The target is the baculoviral IAP repeat-containing protein 7-B-like from Lingula unguis: MRVEDFAVDALFAGPAYPQFTDICNRRATFGTWPLFLPELPDKLQAAGFFYTGFCDYVTCFYCGGQLRNWEDEGGSLTNVAWLEHARWVPRCPFLIAEKGQQFIDMVQSIYPPK

The starting binder is an antibody Fv: VH: DVQLQESGPSLVKPSQTLSLTCSVTGDSLEFSQWSWIRKFPGNRLEYMGYVHIYIPPYYNPSLKSRISITRDTSKNQYYLDLNSVTTEDTATYYCANLQRAYWGQGTLVTVSA VL: DIVLTQSPATLSVTPGNSVSLSCRASQSVSKWFHWYQQKSHESPRLLIKYAKTLLSGIPSRFSGSGSGTDFTLSINSVETEDFGMYFCQQFEDRPITFGGGTKLEIK

The predicted pose of the binder on its target:
């Protein structure tokens, strides 16, 4: 996983992309998602991501964090999108609200960013 | 049924601004990157950049100081402005949505005195 | 910029024979790679996405292979409607770049 193009302070007073607060709008962006990564869209949209249309870049609607280089693990026990969200952008308010600080602390201790 | 149609002048003088319009029918500009691509004599293709309603535009660094891509959602159109053109900007210009594999028919723009 | 080098520049073939078109990238583009066909007076047409996936409606005589830096478009038993230009495209890194094209023409 690589956090390229992530240079914006993710701690805005509100969502960076308010139109994608609605998960249905996030889901609508994955229609052109790469076919060789078919397991990821449901996980990605649930974790706050929408697809920007370039490679496998996704952007969180709240913090604006961009992640790429996803691997399709198929049948994973852990939602990899929440894991990578917590790994790379642990202060995202959406992430904190949805997963809680205990989850984030666990991810940070096991899978620290490089 | 999605169509992209380029329109604008076919002849532009050196040092002027080349301005083109892409009219999109059958799909909304929302949620996609809408691009301009040009094909030079000799078949070389160059990606110029895109506009997006919600995400900042991207411009090829080779054109960054000269290029602007904008849109008008009420008309379902997006635009190319290329400043300070020279004869080397003579090309067929395409509007395109690469995510959905939509291309316009292309419009030849000649830059000549 | 990532440079895509297509070879040969021109490929002459008798209908019914098979051909392979090459595209080489100056650095790895993984699978972020497409093939296009462009016939005279037409817009580019996407044939193969992500190096290997044939689009719906494209004849099965077309196939793509490769990853990383070396990519091949194969046409088994060329038909007359296949003549025209073929371009490769990478989108692993910005700017998006295209190969110089291979012209497929009748022998």
């Amino acid at each position: 996983m690589r956090v390229e193009d992530f240079a914006v302070d993710a701690l805005f007073a509100g969502p960076a992309y308010p139109q994608f607060t609605d998960i249905c709008n996030r889901r609508a962006t994955f229609g052109t998602w790469p076919l060789f990564l078919p397991e990821l869209p449901d996980k990605l949209q649930a974790a706050g991501f929408f697809y920007t249309g370039f490679c496998d870049y996704v952007t969180c609607f709240y913090c604006g964090g961009q992640l790429r280089n996803w691997e399709d693990e198929g049948g994973s026990l852990t939602n990899v999108a929440w894991l990578e969200h917590a790994r790379w952008v642990p202060r995202c308010p959406f992430l904190i609200a949805e997963k809680g600080q205990q989850f984030i602390d666990m991810v940070q201790s096991i899978y620290p960013p490089k | 049924d999605v169509q992209l149609q380029e329109s604008g002048p076919s002849l532009v003088k050196p040092s002027q601004t080349l301005s083109l319009t892409c009219s999109v029918t059958g799909d909304s500009l929302e949620f996609s990157q809408w691009s301009w691509i040009r094909k030079f004599p000799g078949n070389r293709l160059e990606y110029m950049g895109y506009v997006h309603i919600y995400i900042p535009p991207y411009y090829n660094p080779s054109l960054k100081s000269r290029i602007s891509i904008t849109r008008d959602t009420s008309k379902n159109q997006y635009y190319l402005d290329l400043n300070s053109v020279t004869t080397e900007d003579t090309a067929t210009y395409y509007c395109a949505n690469l995510q959905r594999a939509y291309w316009g028919q292309g419009t030849l723009v000649t830059v000549s005195a | 910029d990532i440079v895509l080098t297509q070879s040969p520049a021109t490929l002459s073939v008798t209908p019914g024979n098979s051909v392979s078109l090459s595209c080489r990238a100056s650095q790895s583009v993984s699978k972020w790679f497409h093939w296009y066909q462009q016939k005279s007076h037409e817009s580019p047409r996407l044939l193969i996405k992500y190096a290997k996936t044939l689009l719906s409606g494209i004849p099965s005589r077309f196939s793509g292979s490769g990853s990383g830096t070396d990519f091949t478009l194969s046409i088994n038993s060329v038909e007359t409607e296949d003549f025209g230009m073929y371009f490769c495209q990478q989108f692993e890194d910005r700017p998006i770049t295209f190969g110089g094209g291979t012209k497929l023409e009748i022998k």

The site is mostly loops. The heavy chain meets the target around Gln19, Phe20, Thr32 and Thr52, while the light chain covers Pro34 to Phe36, Phe54 to Asp56, and Arg68. Numbering runs sequentially along each chain, and binder residues are always marked heavy or light. Every structure and outcome here comes from computation, with nothing measured.

The first step is heavy Y54E + light Y50H. Heavy Tyr54 lies against the target's Gln19 and Phe20, and light Tyr50 against its Pro34 and Phe36. Introducing the pair sharply lowers the predicted affinity, and the complex cannot be placed reliably. Smaller, more polar side chains probably cover these nonpolar patches poorly, though either substitution could be responsible.

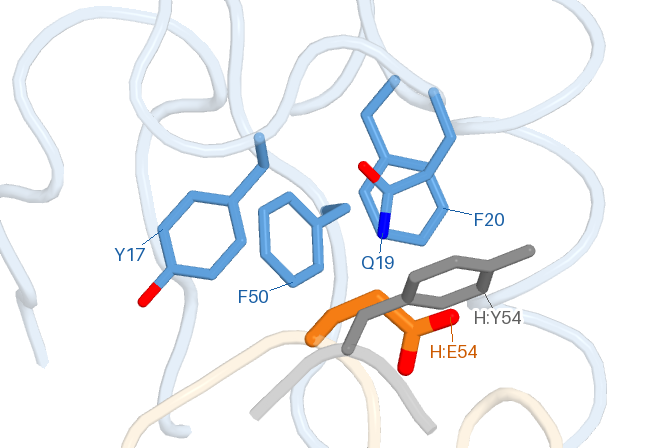
Heavy Y54E near the target's Gln19 and Phe20, with the old side chain gray, the new one orange and target residues blue. The close-ups each come from a single predicted structure, whose polar contacts are dashed; the text goes by what most predictions agree on, which may be fewer bonds.

Next comes heavy Q33H + light Y50W, replacing a glutamine that hydrogen-bonds to the target's Thr52 backbone and the same light-chain tyrosine. In predicted binding, this is a long way back from the starting design. The pose is uncertain; one or both of the new rings may fit badly.

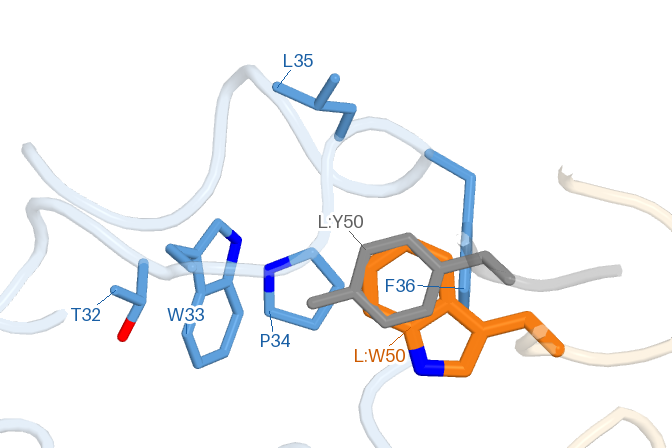
Light Y50W beside the target's Pro34, Leu35 and Phe36.

Heavy S32G changes a serine with no consistent hold on the target. With it, the modelled association deteriorates badly and no dependable pose emerges. Contacts do not explain this, though glycine might loosen the first heavy-chain loop.

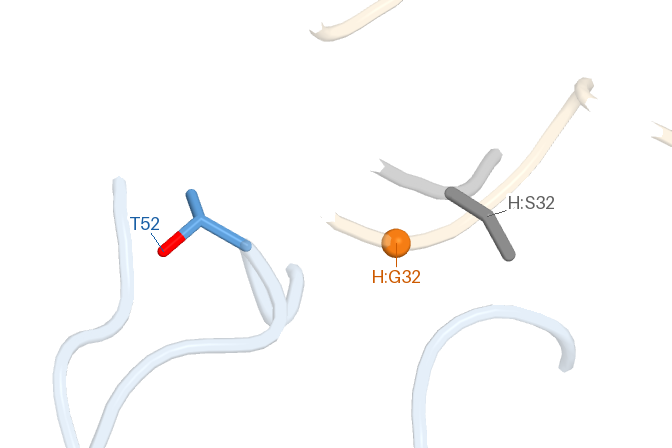
Heavy S32G and the target's Thr52.

Light R94W replaces an arginine resting on the target's Phe54. It appears detrimental to predicted binding. The geometry is unresolved, but a rigid indole may settle against that ring less easily than a flexible arginine.

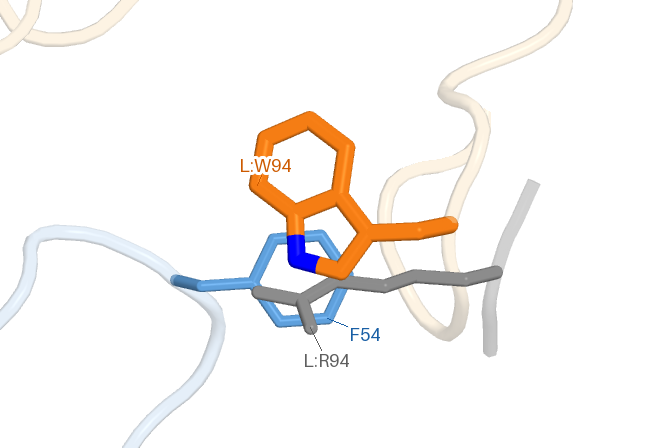
Light R94W next to the target's Phe54.

Light S30K alters another serine without a lasting target contact. In this variant the computed interaction is strengthened. The lysine hydrogen-bonds to the target's Asn69, although light Lys49 loses touch with Leu35. The longer side chain probably helps by reaching a polar partner beyond serine's range. This becomes the best design so far, and light Lys30 is carried forward.

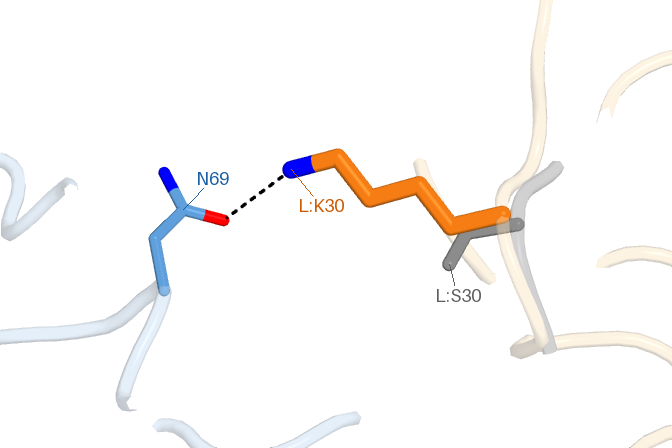
Light S30K with the target's Asn69.

Heavy Q99D changes a glutamine that hydrogen-bonds to the target's Thr32 and sits against both Thr32 and Gly53. Once it is introduced, the predicted interaction weakens greatly, leaving the pose in doubt. A charged carboxylate may be costly to shield from water here.

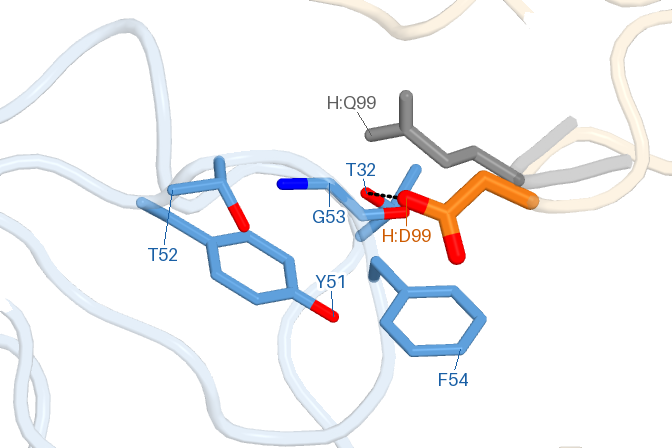
Heavy Q99D among the target's Thr32, Thr52 and Gly53.

Heavy Q33M + light R94Y replaces the residues touching the target's Thr52 backbone and Phe54, respectively. Introducing them decreases the expected affinity, and the model settles on no clear arrangement. The result echoes the earlier tryptophan at light 94, but the methionine's share is unknown.

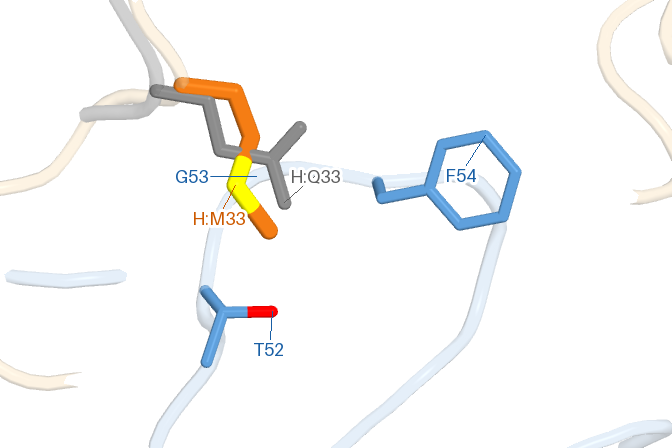
Heavy Q33M near the target's Thr52, Gly53 and Phe54.

Heavy Q99N shortens the glutamine at the target's Thr32 and Gly53. For predicted binding, it is neither a gain nor a loss against the best design so far. Asparagine still touches both residues, but its hydrogen bond goes to the Gly53 backbone instead of Thr32; heavy Phe31 also picks up the target's Asn25. Since asparagine matches aspartate in size, a neutral amide seems to matter more than length. The glutamine stays.

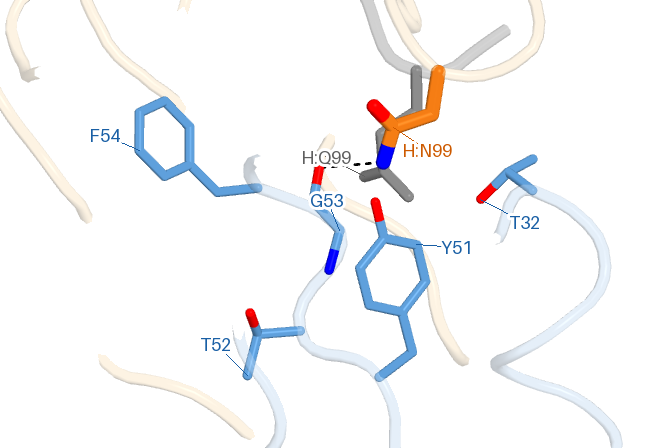
Heavy Q99N among the target's Thr32, Thr52 and Gly53.

Light D93V replaces an aspartate that only grazes the target's Phe54. With valine, the modelled association seems to deteriorate, and the placement is unreliable. So faint a contact explains little; the loop may prefer a polar residue there.

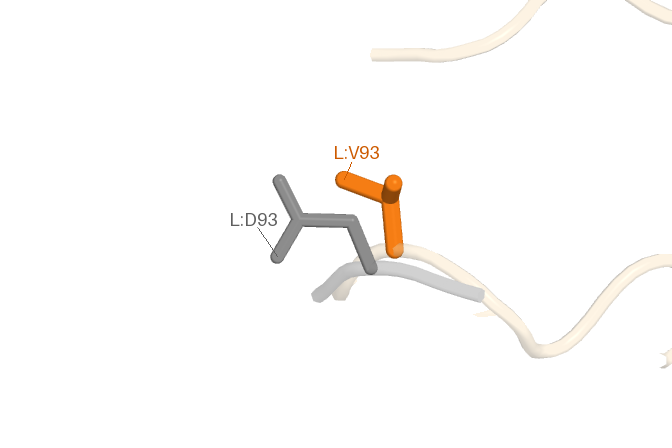
Light D93V, with no target residue close enough to show.

Heavy Y54R changes only the tyrosine lying on the target's Gln19 and Phe20. It appears severely detrimental to predicted binding and yields no trustworthy pose. Both charges have now fared badly here, glutamate as part of a pair, suggesting that this patch prefers a neutral ring.

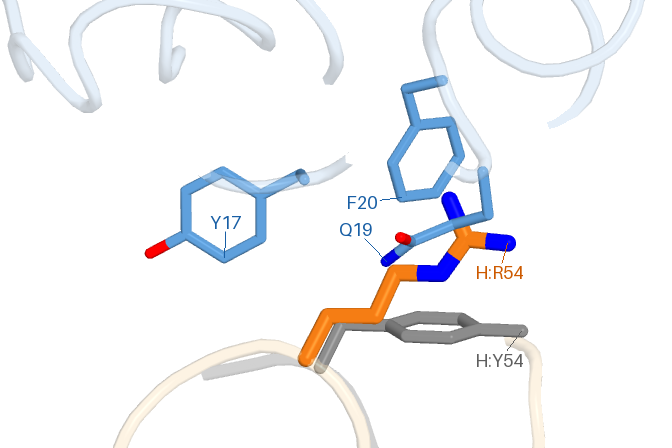
Heavy Y54R laid onto the earlier design's pose, near the target's Tyr17, Gln19 and Phe20.

Heavy F31V + heavy Q99L replaces the phenylalanine on the target's Phe20 and Thr29, and the glutamine at its Thr32 and Gly53. In this variant the computed interaction is much weakened, with no well-defined complex. Leucine's side chain cannot hydrogen-bond and valine has little reach, but their effects cannot be separated.

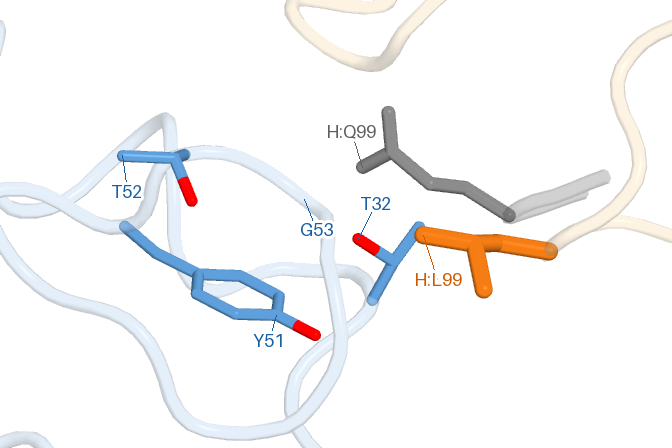
Heavy Q99L near the target's Thr32 and Gly53.

Light W32F changes the tryptophan that sits against the target's Pro34, Phe36, Cys55 and Asp56. Once it is introduced, the predicted interaction strengthens greatly. Phenylalanine keeps all those partners, and light Lys49, light Tyr50 and light Thr53 now reach the target's Leu35. Heavy Arg100 lets go of Thr32, and light Phe91 of Cys55. The smaller ring probably lets the light chain seat more closely on the target's loop around Leu35. Light Phe32 joins light Lys30 in the best design so far.

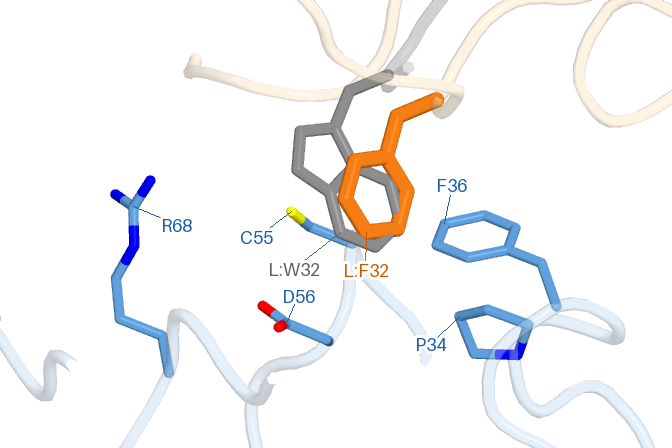
Light W32F against the target's Pro34, Phe36, Cys55 and Asp56.

Heavy Q99D returns on this background, where the glutamine still engages the target's Thr32 and Gly53. Introducing it sharply decreases the predicted affinity. This time the pose is defined, and aspartate keeps the same contacts, including a hydrogen bond to Thr32. The contacts therefore miss the cause, which may again be the cost of burying charge.

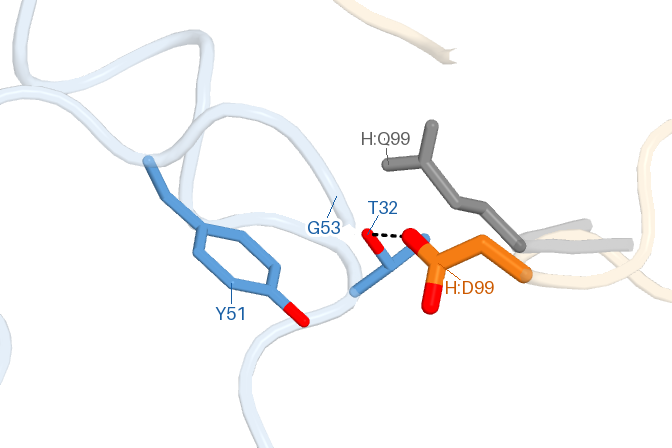
Heavy Q99D near the target's Thr32, Tyr51 and Gly53.

Light D93Y replaces the aspartate, now brushing the target's Phe54 and Tyr57. In predicted binding it falls far behind the best design so far, and its pose is uncertain. Like valine, tyrosine removes a negative charge, which may matter with the target's Arg68 nearby.

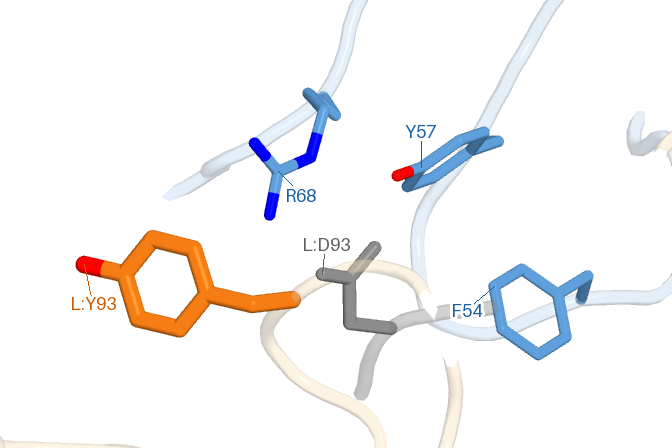
Light D93Y near the target's Phe54, Tyr57 and Arg68.

Light D93I + light R94F changes that aspartate together with the arginine on the target's Phe54. With both, the modelled association deteriorates severely and no credible pose is found. The blame cannot be divided, but the result agrees with the single substitutions: this loop seems to gain nothing from becoming more hydrophobic.

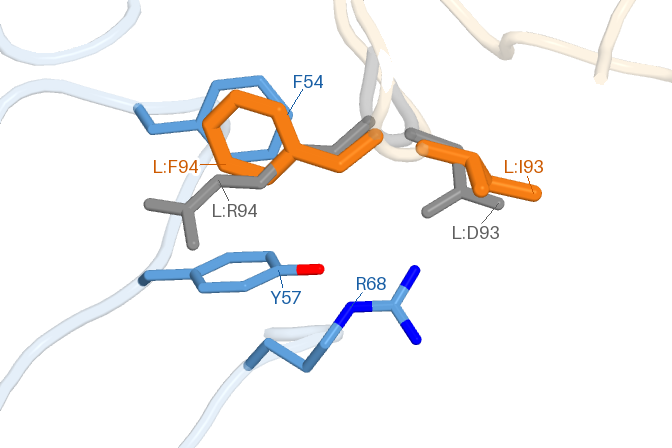
Light D93I + light R94F near the target's Phe54, Tyr57 and Arg68.

Heavy Q99G + light F91S removes the amide at the target's Thr32 and Gly53, and a ring that just skims its Phe54 and Cys55. The pair appears highly detrimental to predicted binding, and the docking is ambiguous. Either truncation could leave a cavity or an unsupported loop.

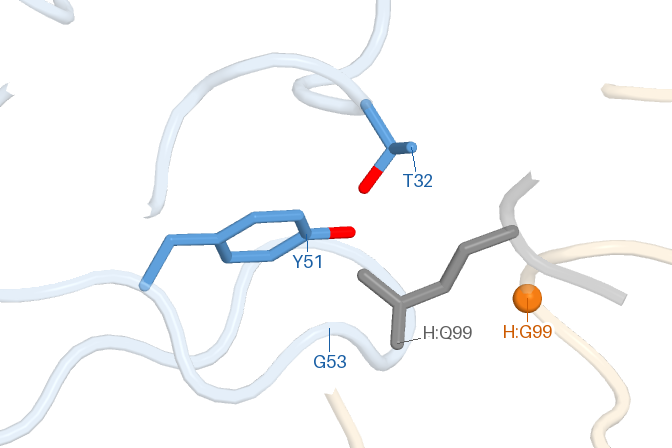
Heavy Q99G near the target's Thr32, Tyr51 and Gly53.

Then comes heavy F31L + heavy Q33L. The phenylalanine currently touches the target's Phe20, Asn25, Ala28 and Thr29, while the glutamine bonds to its Thr52 backbone and rests on Gly53. In this variant the computed interaction is strengthened. Heavy Leu31 keeps Phe20 and Ala28, and heavy Leu33 gives up the hydrogen bond to lie against Gly53 and Phe54. A better nonpolar fit plausibly outweighs the lost bond, though neither leucine can be credited alone. Both are kept.

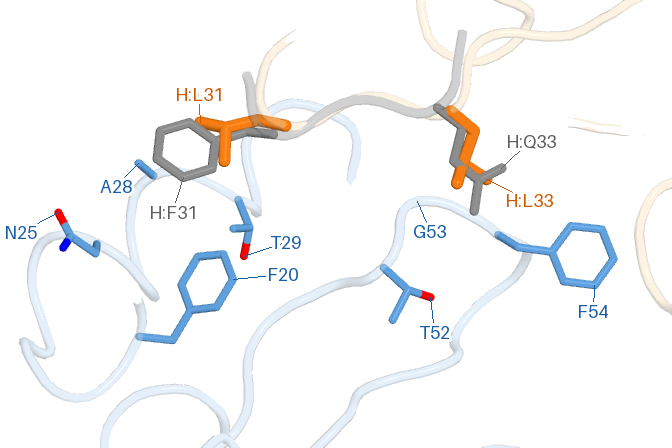
Heavy F31L + heavy Q33L near the target's Phe20, Ala28, Gly53 and Phe54.

The best design overall thus carries heavy F31L + heavy Q33L + light S30K + light W32F. It is predicted to bind far better than the start, with a confidently modelled interface: VH: DVQLQESGPSLVKPSQTLSLTCSVTGDSLELSLWSWIRKFPGNRLEYMGYVHIYIPPYYNPSLKSRISITRDTSKNQYYLDLNSVTTEDTATYYCANLQRAYWGQGTLVTVSA VL: DIVLTQSPATLSVTPGNSVSLSCRASQSVKKFFHWYQQKSHESPRLLIKYAKTLLSGIPSRFSGSGSGTDFTLSINSVETEDFGMYFCQQFEDRPITFGGGTKLEIK

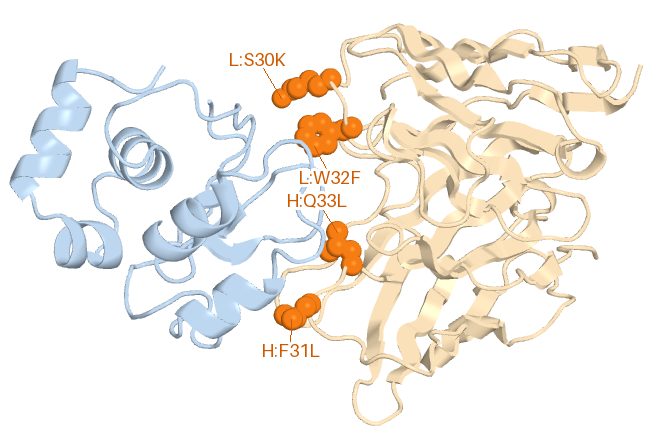
The final complex, with the target pale blue, the binder pale orange and the side chains that differ from the start as orange spheres.

The predictions favor a well-fitted nonpolar surface with a few polar anchors. The target's Pro34, Leu35 and Phe36 are best served by phenylalanine rather than tryptophan at light 32, with tyrosine retained at light 50. Its Phe20 region suits tyrosine at heavy 54, next to heavy Ile55 on Tyr17, Phe50 and Thr52. Leucines at heavy 31 and 33, favored as a pair, cover the target's Phe20, Ala28, Gly53 and Phe54.

Among the polar positions, the models prefer a neutral amide at heavy 99 for the target's Thr32 and Gly53, and lysine at light 30 for its Asn69. In the final model, light Glu92 and light Asp93 both form salt bridges with the target's Arg68, while light Arg94 and light Ile96 rest on its Phe54. The predictions argue against charge at heavy 54, aspartate at heavy 99, glycine at heavy 32, hydrophobic replacements at light 93 and aromatic rings at light 94.